# Fitting a nanobody to a DUF1795 domain

How can a binder cover oily side chains while accommodating the charged groups and exposed backbone beside them? That is the problem posed by this site on a DUF1795 domain-containing protein from an unclassified Leptolyngbyaceae cyanobacterium, where helices, strands and loops meet. Every structure and binding outcome here comes from computational prediction, and none from experiment.

Target sequence: MAATSRVPLLTLEDLPPGFIRNSDETMQSSSSGAIANCEAARAQGYAFVLQHDGDAIEQVCVTSSPLSSIFGENETTSPVGEAFLDAMLSSPDALSQLLGQEKPADLEFLELTDIGDSAVGFRGTVEAIGKADIALFREGATLNTIFIIHPNRPVPLTSLQEVASQLSERL

Starting nanobody: QVQLQESGGGLVQPGGSLRLSCAASGFTYSVLIMRWYRQAPGEEREFVAFIVWNQPTENYADSVKGRFTISRDNGKNTLYLQMNSLKPEDTAVYFCVALDLGLSQSWGQGTQVTVSS

A model of the two together, with the target as the first chain:
């Protein structure tokens, strides 16, 4: 009941002009590997793409998951999960450990202001999707991610801080 | 394409032990957390244990605490579940489940564990 009454976390009005919802299999076939899978975000209805002449210029993929679905469904598991997340999202060093061997060589820490209970942002080239701005943050009993994929631009058109702020207000 | 393959299930008597393995490959994003879930016939999937992939942090459902141990092999991207002191209520299909940086959850095919006297 309560879960079905929630305001959408992100809509097209929250993004720069020209984005459309990425729910069409046709969009994936028009990409020579530039469009991220974003399967979880697509399933939740929060995958968006900006296209020009059939090429994806920028993608935004947002996924929100309850901690109970990640760490188990009881009270004794949730505090361990929250403590872990808060520690891992606390600094660039913690982020590097979390990413492990998959850490982008061009990793840049991005500051996020007033986002959730704990948050980390970064920019880097992720294998298979290209250059991206990424946020990972805990808001109450949810873990949330934002991917802004901008393979041909050093800085995205979409603001990571602004998207994160919208999510944080609506979670 | 992410692939998770469980093995090590089987038939065991109460009080016995089994070690499940889950070989993981094909991830696009960093794996954050690996889990074991189980499902008995006619029941919903039940959380068993989690481990943070790149940190020594794990926890367990109350029903398995002290009997089961989740672990990993860094060199082989393999997840394990050591199950000791098995009981008939542990009978289920056991799934390994990965959560990656994009919060996609990937499920293995499952391995049957049967504890029967």
């Amino acid at each position: 009941m309560a879960a079905t009454s929630r305001v959408p976390l992100l809509t097209l009005e929250d993004l720069p002009p020209g984005f459309i919802r990425n729910s069409d299999e046709t969009m994936q076939s028009s990409s020579s590997g530039a469009i991220a899978n974003c399967e979880a975000a697509r399933a939740q209805g929060y995958a968006f793409v900006l296209q020009h002449d059939g090429d994806a210029i920028e993608q935004v993929c947002v996924t929100s998951s309850p901690l109970s679905s990640i760490f188990g469904e009881n009270e004794t598991t949730s505090p361990v999960g929250e403590a872990f997340l808060d520690a891992m999202l606390s600094s660039p060093d913690a982020l590097s450990q979390l990413l492990g061997q998959e850490k982008p060589a061009d990793l840049e820490f991005l500051e996020l202001t007033d986002i959730g209970d704990s948050a980390v942002g970064f920019r880097g080239t992720v294998e298979a999707i290209g250059k991206a701005d990424i946020a990972l943050f805990r808001e109450g009993a949810t873990l949330n991610t934002i991917f802004i994929i901008h393979p041909n631009r050093p800085v995205p058109l979409t603001s990571l801080q602004e998207v994160a702020s919208q999510l944080s207000e609506r979670l | 394409q992410v692939q998770l393959q469980e093995s090590g299930g089987g038939l065991v008597q109460p009080g016995g032990s089994l070690r499940l393995s889950c070989a993981a490959s094909g991830f696009t994003y960093s794996v954050l957390i690996m889990r074991w879930y189980r499902q008995a016939p006619g029941e919903e999937r039940e959380f068993v244990a989690f481990i943070v992939w790149n940190q020594p942090t794990e926890n367990y459902a109350d029903s398995v605490k002290g009997r089961f141990t989740i672990s990993r092999d860094n060199g082989k991207n393999t997840l394990y579940l050591q199950m000791n002191s098995l009981k008939p209520e542990d009978t289920a299909v056991y799934f390994c489940v990965a959560l990656d940086l994009g919060l996609s959850q990937s499920w293995g095919q499952g391995t049957q564990v049967t504890v029967s006297s």

Residues are numbered sequentially along each chain, without an antibody numbering scheme. Each design makes one replacement in the working design, the best so far, and is compared with it.

## CDR2 and CDR3

Q: What does F50I do in the binder's CDR2?

A: It is predicted to be harmless, with no real gain. Phe50 rests against target Phe71; isoleucine keeps that contact and reaches target Phe84, while binder Phe47 loses touch with Phe71. An aliphatic side chain apparently serves as well as a ring. The working design keeps Phe50.

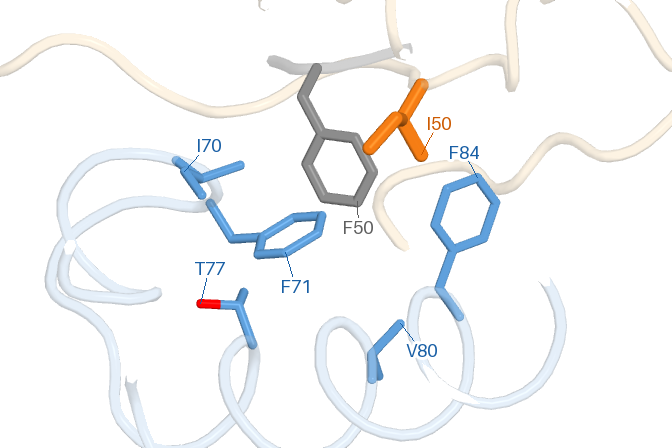
F50I near target Phe71 and Phe84, with the old side chain gray, the new one orange and target residues blue. These views use one predicted model apiece and draw its polar contacts as dashes; the text follows the consensus of the predictions, so the two can differ.

Q: How does F50S fare at the same position?

A: The modelled interface deteriorates sharply, and Phe50 stays. The complex cannot be modelled reliably, so serine's contacts are unknown. A small polar group is probably a poor substitute for the nonpolar bulk that phenylalanine or isoleucine sets against target Phe71.

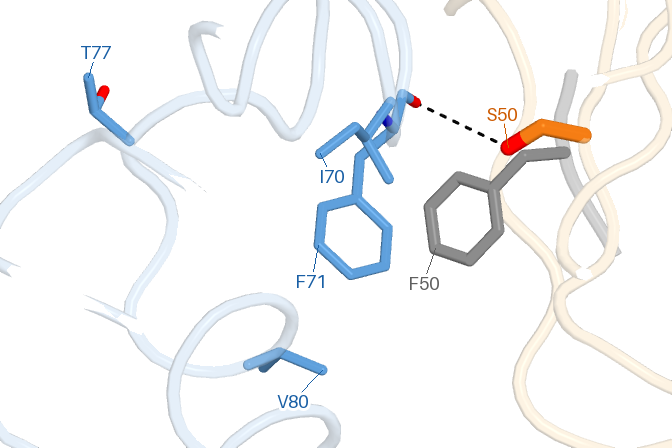
F50S with target Ile70, Phe71, Thr77 and Val80.

Q: What follows from G102M in CDR3?

A: It is predicted to stabilize the complex, and joins the working design. Gly102 offers only a backbone hydrogen bond to target Thr63. Methionine preserves it and lays a flexible, nonpolar chain against target Cys38 and Phe147, plausibly filling space that glycine leaves empty.

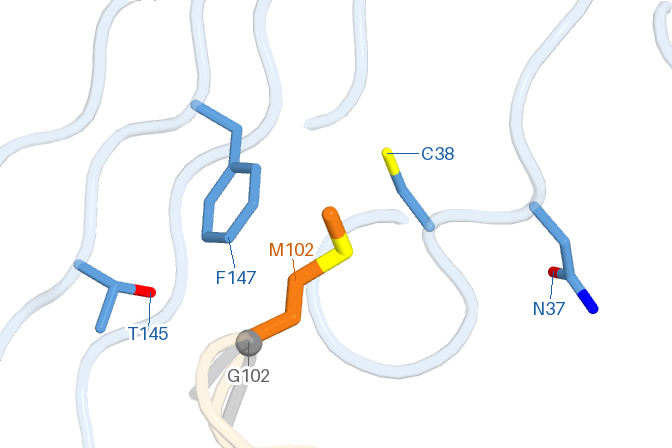
G102M beside target Cys38, Thr145 and Phe147.

Q: What is the effect of T57V in CDR2?

A: The modelled interface is about as good as before. Thr57 only grazes target Phe84, whereas valine, similar in shape but nonpolar, sits against it. Binder Asn54 also gains a hydrogen bond to the backbone of target Leu99. These additions seem to count for little, and Thr57 remains.

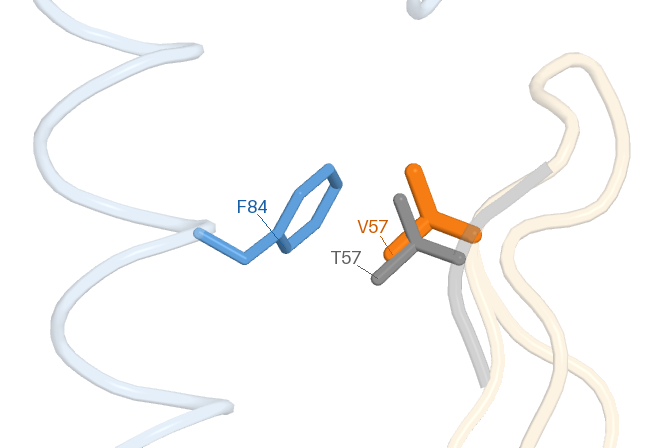
T57V next to target Phe84.

## CDR1 at positions 29 and 30

Q: What happens with Y29G?

A: It is predicted to be harmless, though not helpful. Tyr29 lies against target Val126, Ile129 and Phe147, while glycine merely brushes target Leu99 and Glu102. Binder Phe27 picks up target Glu127 and Ala128, and binder Met102 reaches Ile129, perhaps offsetting the missing ring and some losses elsewhere. The working design retains Tyr29.

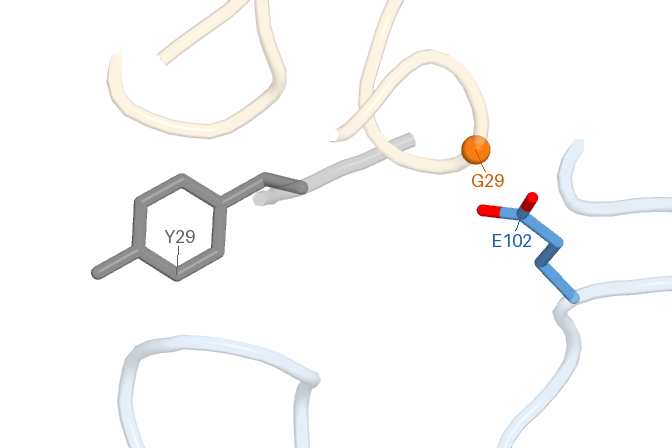
Y29G near target Glu102, with the old binder laid onto the new pose.

Q: And with Y29L?

A: The modelled interface improves, so Leu29 is carried forward. Leucine makes only light contact with tyrosine's former partners and with target Glu102, and binder Phe50 and Leu103 lose contact with target Thr77 and Asn144, respectively. The contacts do not explain the gain; a smaller nonpolar side chain may simply fit more comfortably.

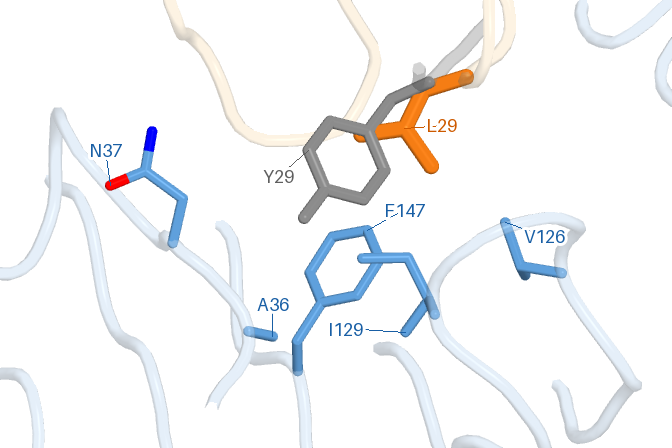
Y29L among target Val126, Ile129 and Phe147.

Q: What does S30G do next door?

A: It is predicted to destabilize the complex, and is set aside. Ser30 touches target Leu99 and hydrogen-bonds to its backbone. Glycine does neither, only skimming target Glu102, and binder Gln55 loses its hydrogen bond to target Gln97. The serine hydroxyl probably helps anchor this loop.

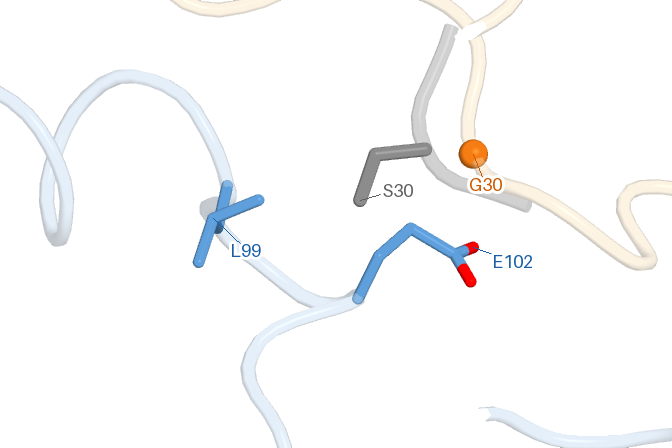
S30G with target Leu99 and Glu102.

Q: How does the model respond to L29D?

A: The modelled interface deteriorates greatly, so Leu29 stays. Leucine's light, mostly nonpolar contacts give way to a carboxylate close to target Glu102 and Glu127. Repulsion between these negative charges is the likely cause, and binder Ser30 also loses its hold on target Leu99.

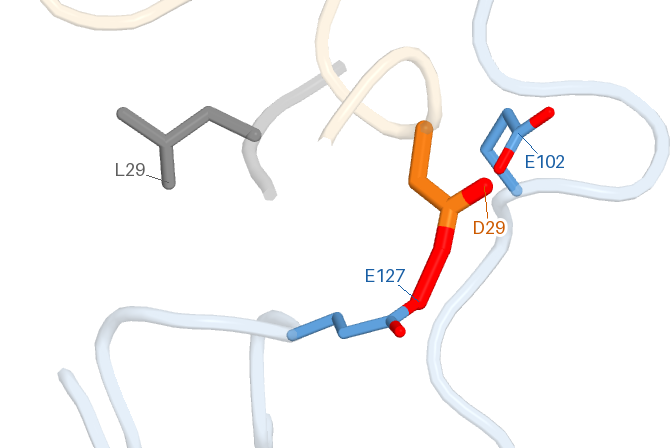
L29D near target Glu102 and Glu127, with the old binder laid onto the new pose.

## CDR3 and the base of CDR1

Q: What comes of M102R in CDR3?

A: It is predicted to be very harmful. Arginine still meets target Phe147 but gives up methionine's contact with target Cys38 and the backbone hydrogen bond to target Thr63. Binder Leu101 also comes away from target Leu99 and Phe147. This largely nonpolar spot probably accommodates a charge poorly, and Met102 is retained.

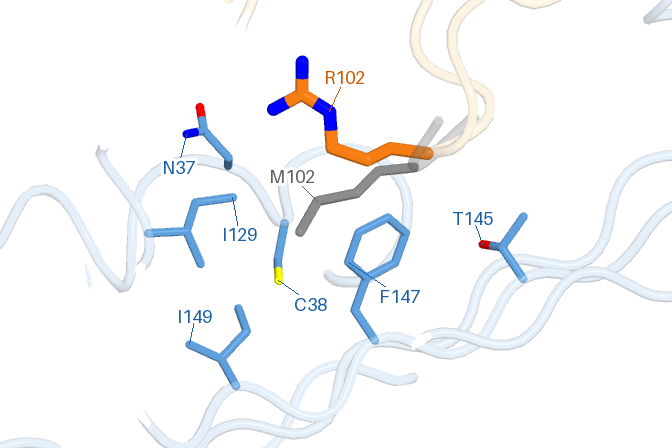
M102R among target Cys38, Ile129 and Phe147.

Q: What about R35N at the end of CDR1?

A: The modelled interface holds steady. Arg35 hydrogen-bonds to the backbone of target Ser69, and asparagine bonds to that of target Ile70 instead. A hydrogen-bonding group seems sufficient here, with or without a charge. The working design keeps Arg35.

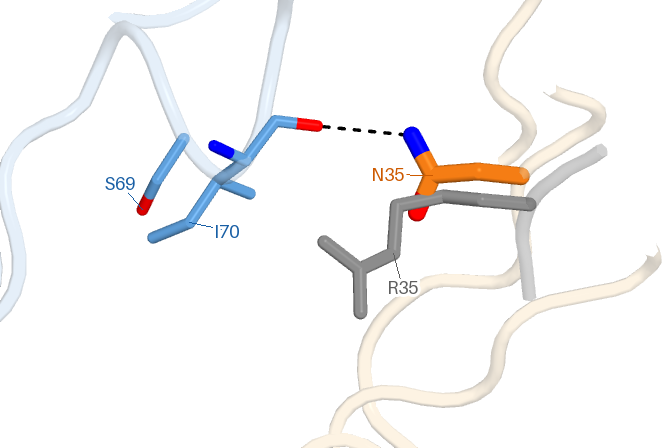
R35N beside target Ser69 and Ile70.

Q: How does L103F fare in CDR3?

A: It is predicted to destabilize the complex severely, and is not kept. Leu103 nestles against target Thr63, Leu143 and Thr145. Phenylalanine trades Thr63 for target Ile70, and binder Met102 loses its backbone hydrogen bond to Thr63. The larger, rigid ring may push the loop away from that strand.

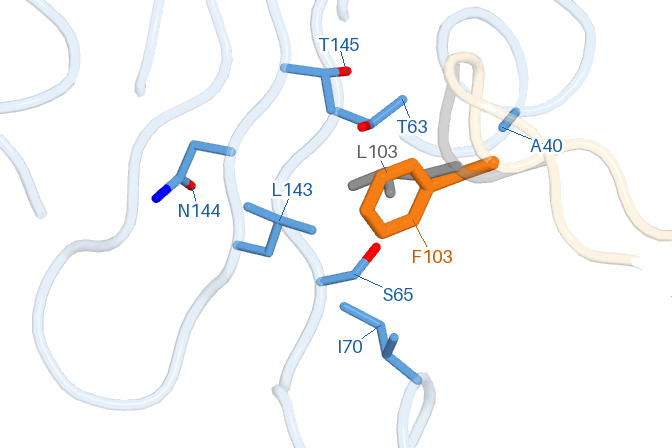
L103F among target Thr63, Ile70, Leu143 and Thr145.

## CDR1 and CDR2 around target residues 98 to 102

Q: What does L32V do in CDR1?

A: The modelled interface deteriorates, and Leu32 remains. Both side chains contact target Leu98, but with valine, binder Ser30 leaves target Leu99 and hydrogen-bonds to target Glu102 instead. The shorter, β-branched residue may shift the loop, at a cost that new contacts elsewhere do not repay.

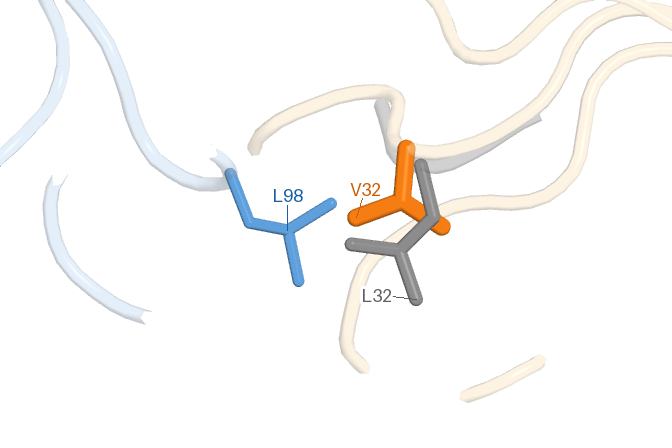
L32V against target Leu98.

Q: What is the result of V52F in CDR2?

A: It is predicted to be helpful, and Phe52 enters the working design. Valine reaches only target Phe84, whereas the ring also meets target Phe71, Gly81, Leu85 and Leu98. Binder Phe47 and Phe50 gain contacts too, and binder Asn54 hydrogen-bonds to the backbone of target Leu99. Phenylalanine appears to fill a hydrophobic hollow between helices.

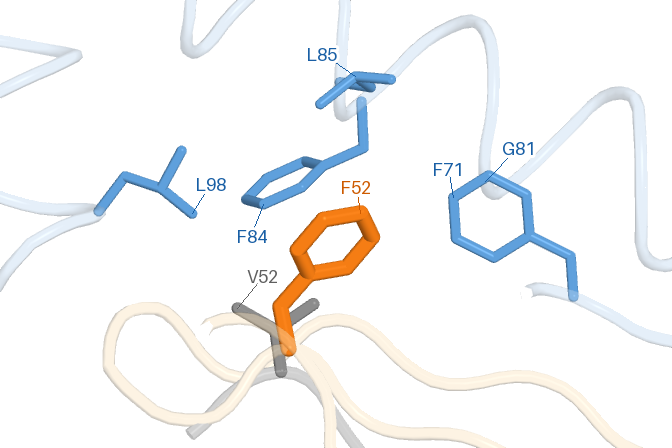
V52F among target Phe71, Gly81, Phe84, Leu85 and Leu98.

Q: What happens with S30D in CDR1?

A: It is predicted to be harmful, so Ser30 stays. Aspartate loses serine's hydrogen bond to the backbone of target Leu99 and puts a negative charge near target Glu102. Binder Phe52 also parts from target Leu98. As with glycine, the lost hydrogen bond probably matters, here compounded by repulsion.

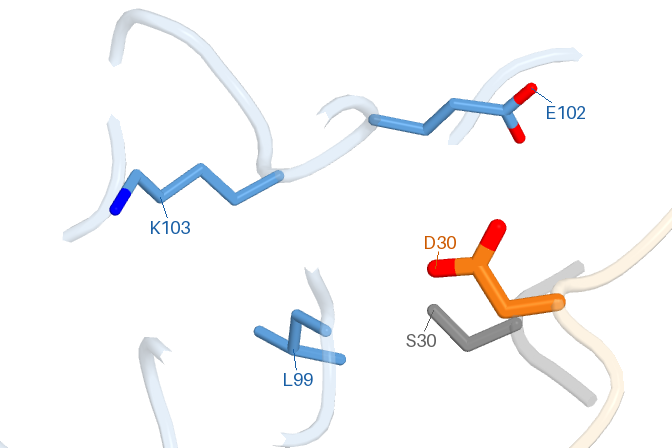
S30D near target Leu99, Glu102 and Lys103.

Q: How does L29F compare?

A: The modelled interface deteriorates markedly, and Leu29 is kept. In the working design, leucine now rests on target Ile129. Phenylalanine lies instead against target Glu102 and Val126, with a backbone hydrogen bond to Glu102. In CDR2, Phe50, Phe52 and Asn54 lose their links to target Gly81, Leu98 and Leu99, respectively. The ring may force the binder to shift, consistent with leucine also being favored over tyrosine.

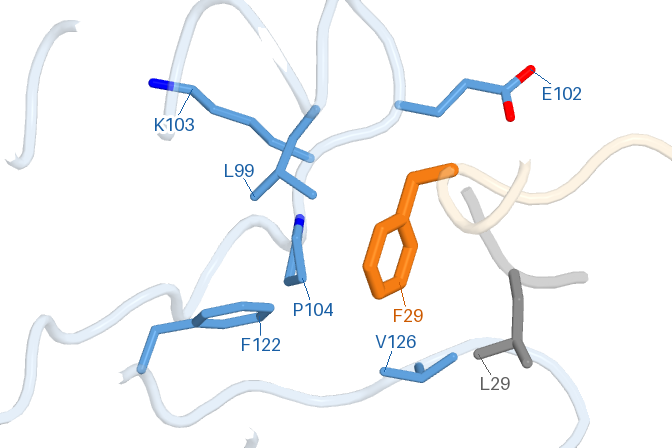
L29F near target Glu102 and Val126, with the old binder laid onto the new pose.

Q: What does F27W do in CDR1?

A: Predicted stability is essentially unchanged. Both rings lie against target Glu102; tryptophan adds a hydrogen bond to it, and binder Leu29 gains contact with target Phe147. A bond to a glutamate that water can also satisfy may be worth little. Phe27 remains.

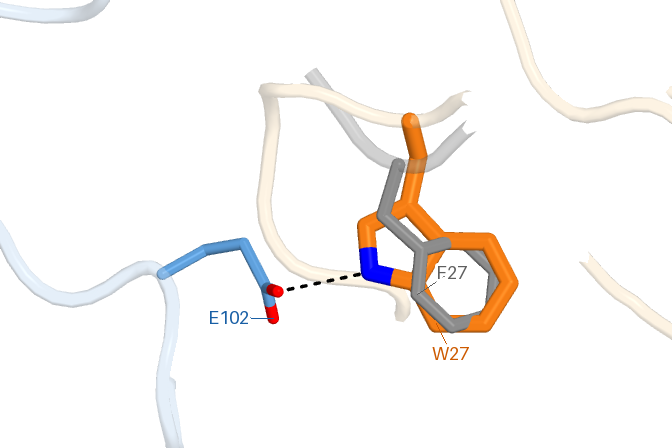
F27W against target Glu102.

## The interface as a whole

The best design is Y29L+V52F+G102M. Its interface is modelled with confidence, and it is predicted to bind far better than the starting nanobody.

Final sequence: QVQLQESGGGLVQPGGSLRLSCAASGFTLSVLIMRWYRQAPGEEREFVAFIFWNQPTENYADSVKGRFTISRDNGKNTLYLQMNSLKPEDTAVYFCVALDLMLSQSWGQGTQVTVSS

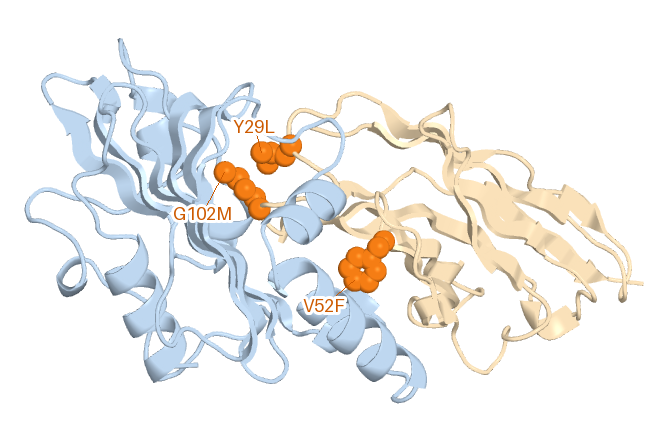
The final complex, with the target pale blue, the binder pale orange and side chains that differ from the start shown as orange spheres.

The predictions favor nonpolar side chains sized to each part of this target. Against the helices, they favor phenylalanine at binder position 52, among target Phe71, Phe84, Leu85 and Leu98, supported by phenylalanine or isoleucine at 50 and leucine at 32. Against the strands, they favor binder Met102 beside target Phe147, binder Leu103 beside target Thr63 and Leu143, and binder Leu29 near target Ile129.

Hydrogen bonds appear to hold these patches in place, especially from binder Ser30 to the backbone of target Leu99 and from the backbone of binder Met102 to target Thr63. Binder positions 27, 35 and 57 tolerate the alternatives tried, without predicted gain.

The predictions disfavor negative charge at binder positions 29 and 30, close to target Glu102. They also disfavor glycine at binder position 30, valine at 32, serine at 50, arginine at 102, and phenylalanine at 29 or 103. Extra bulk seems to pay only where the target has room for it.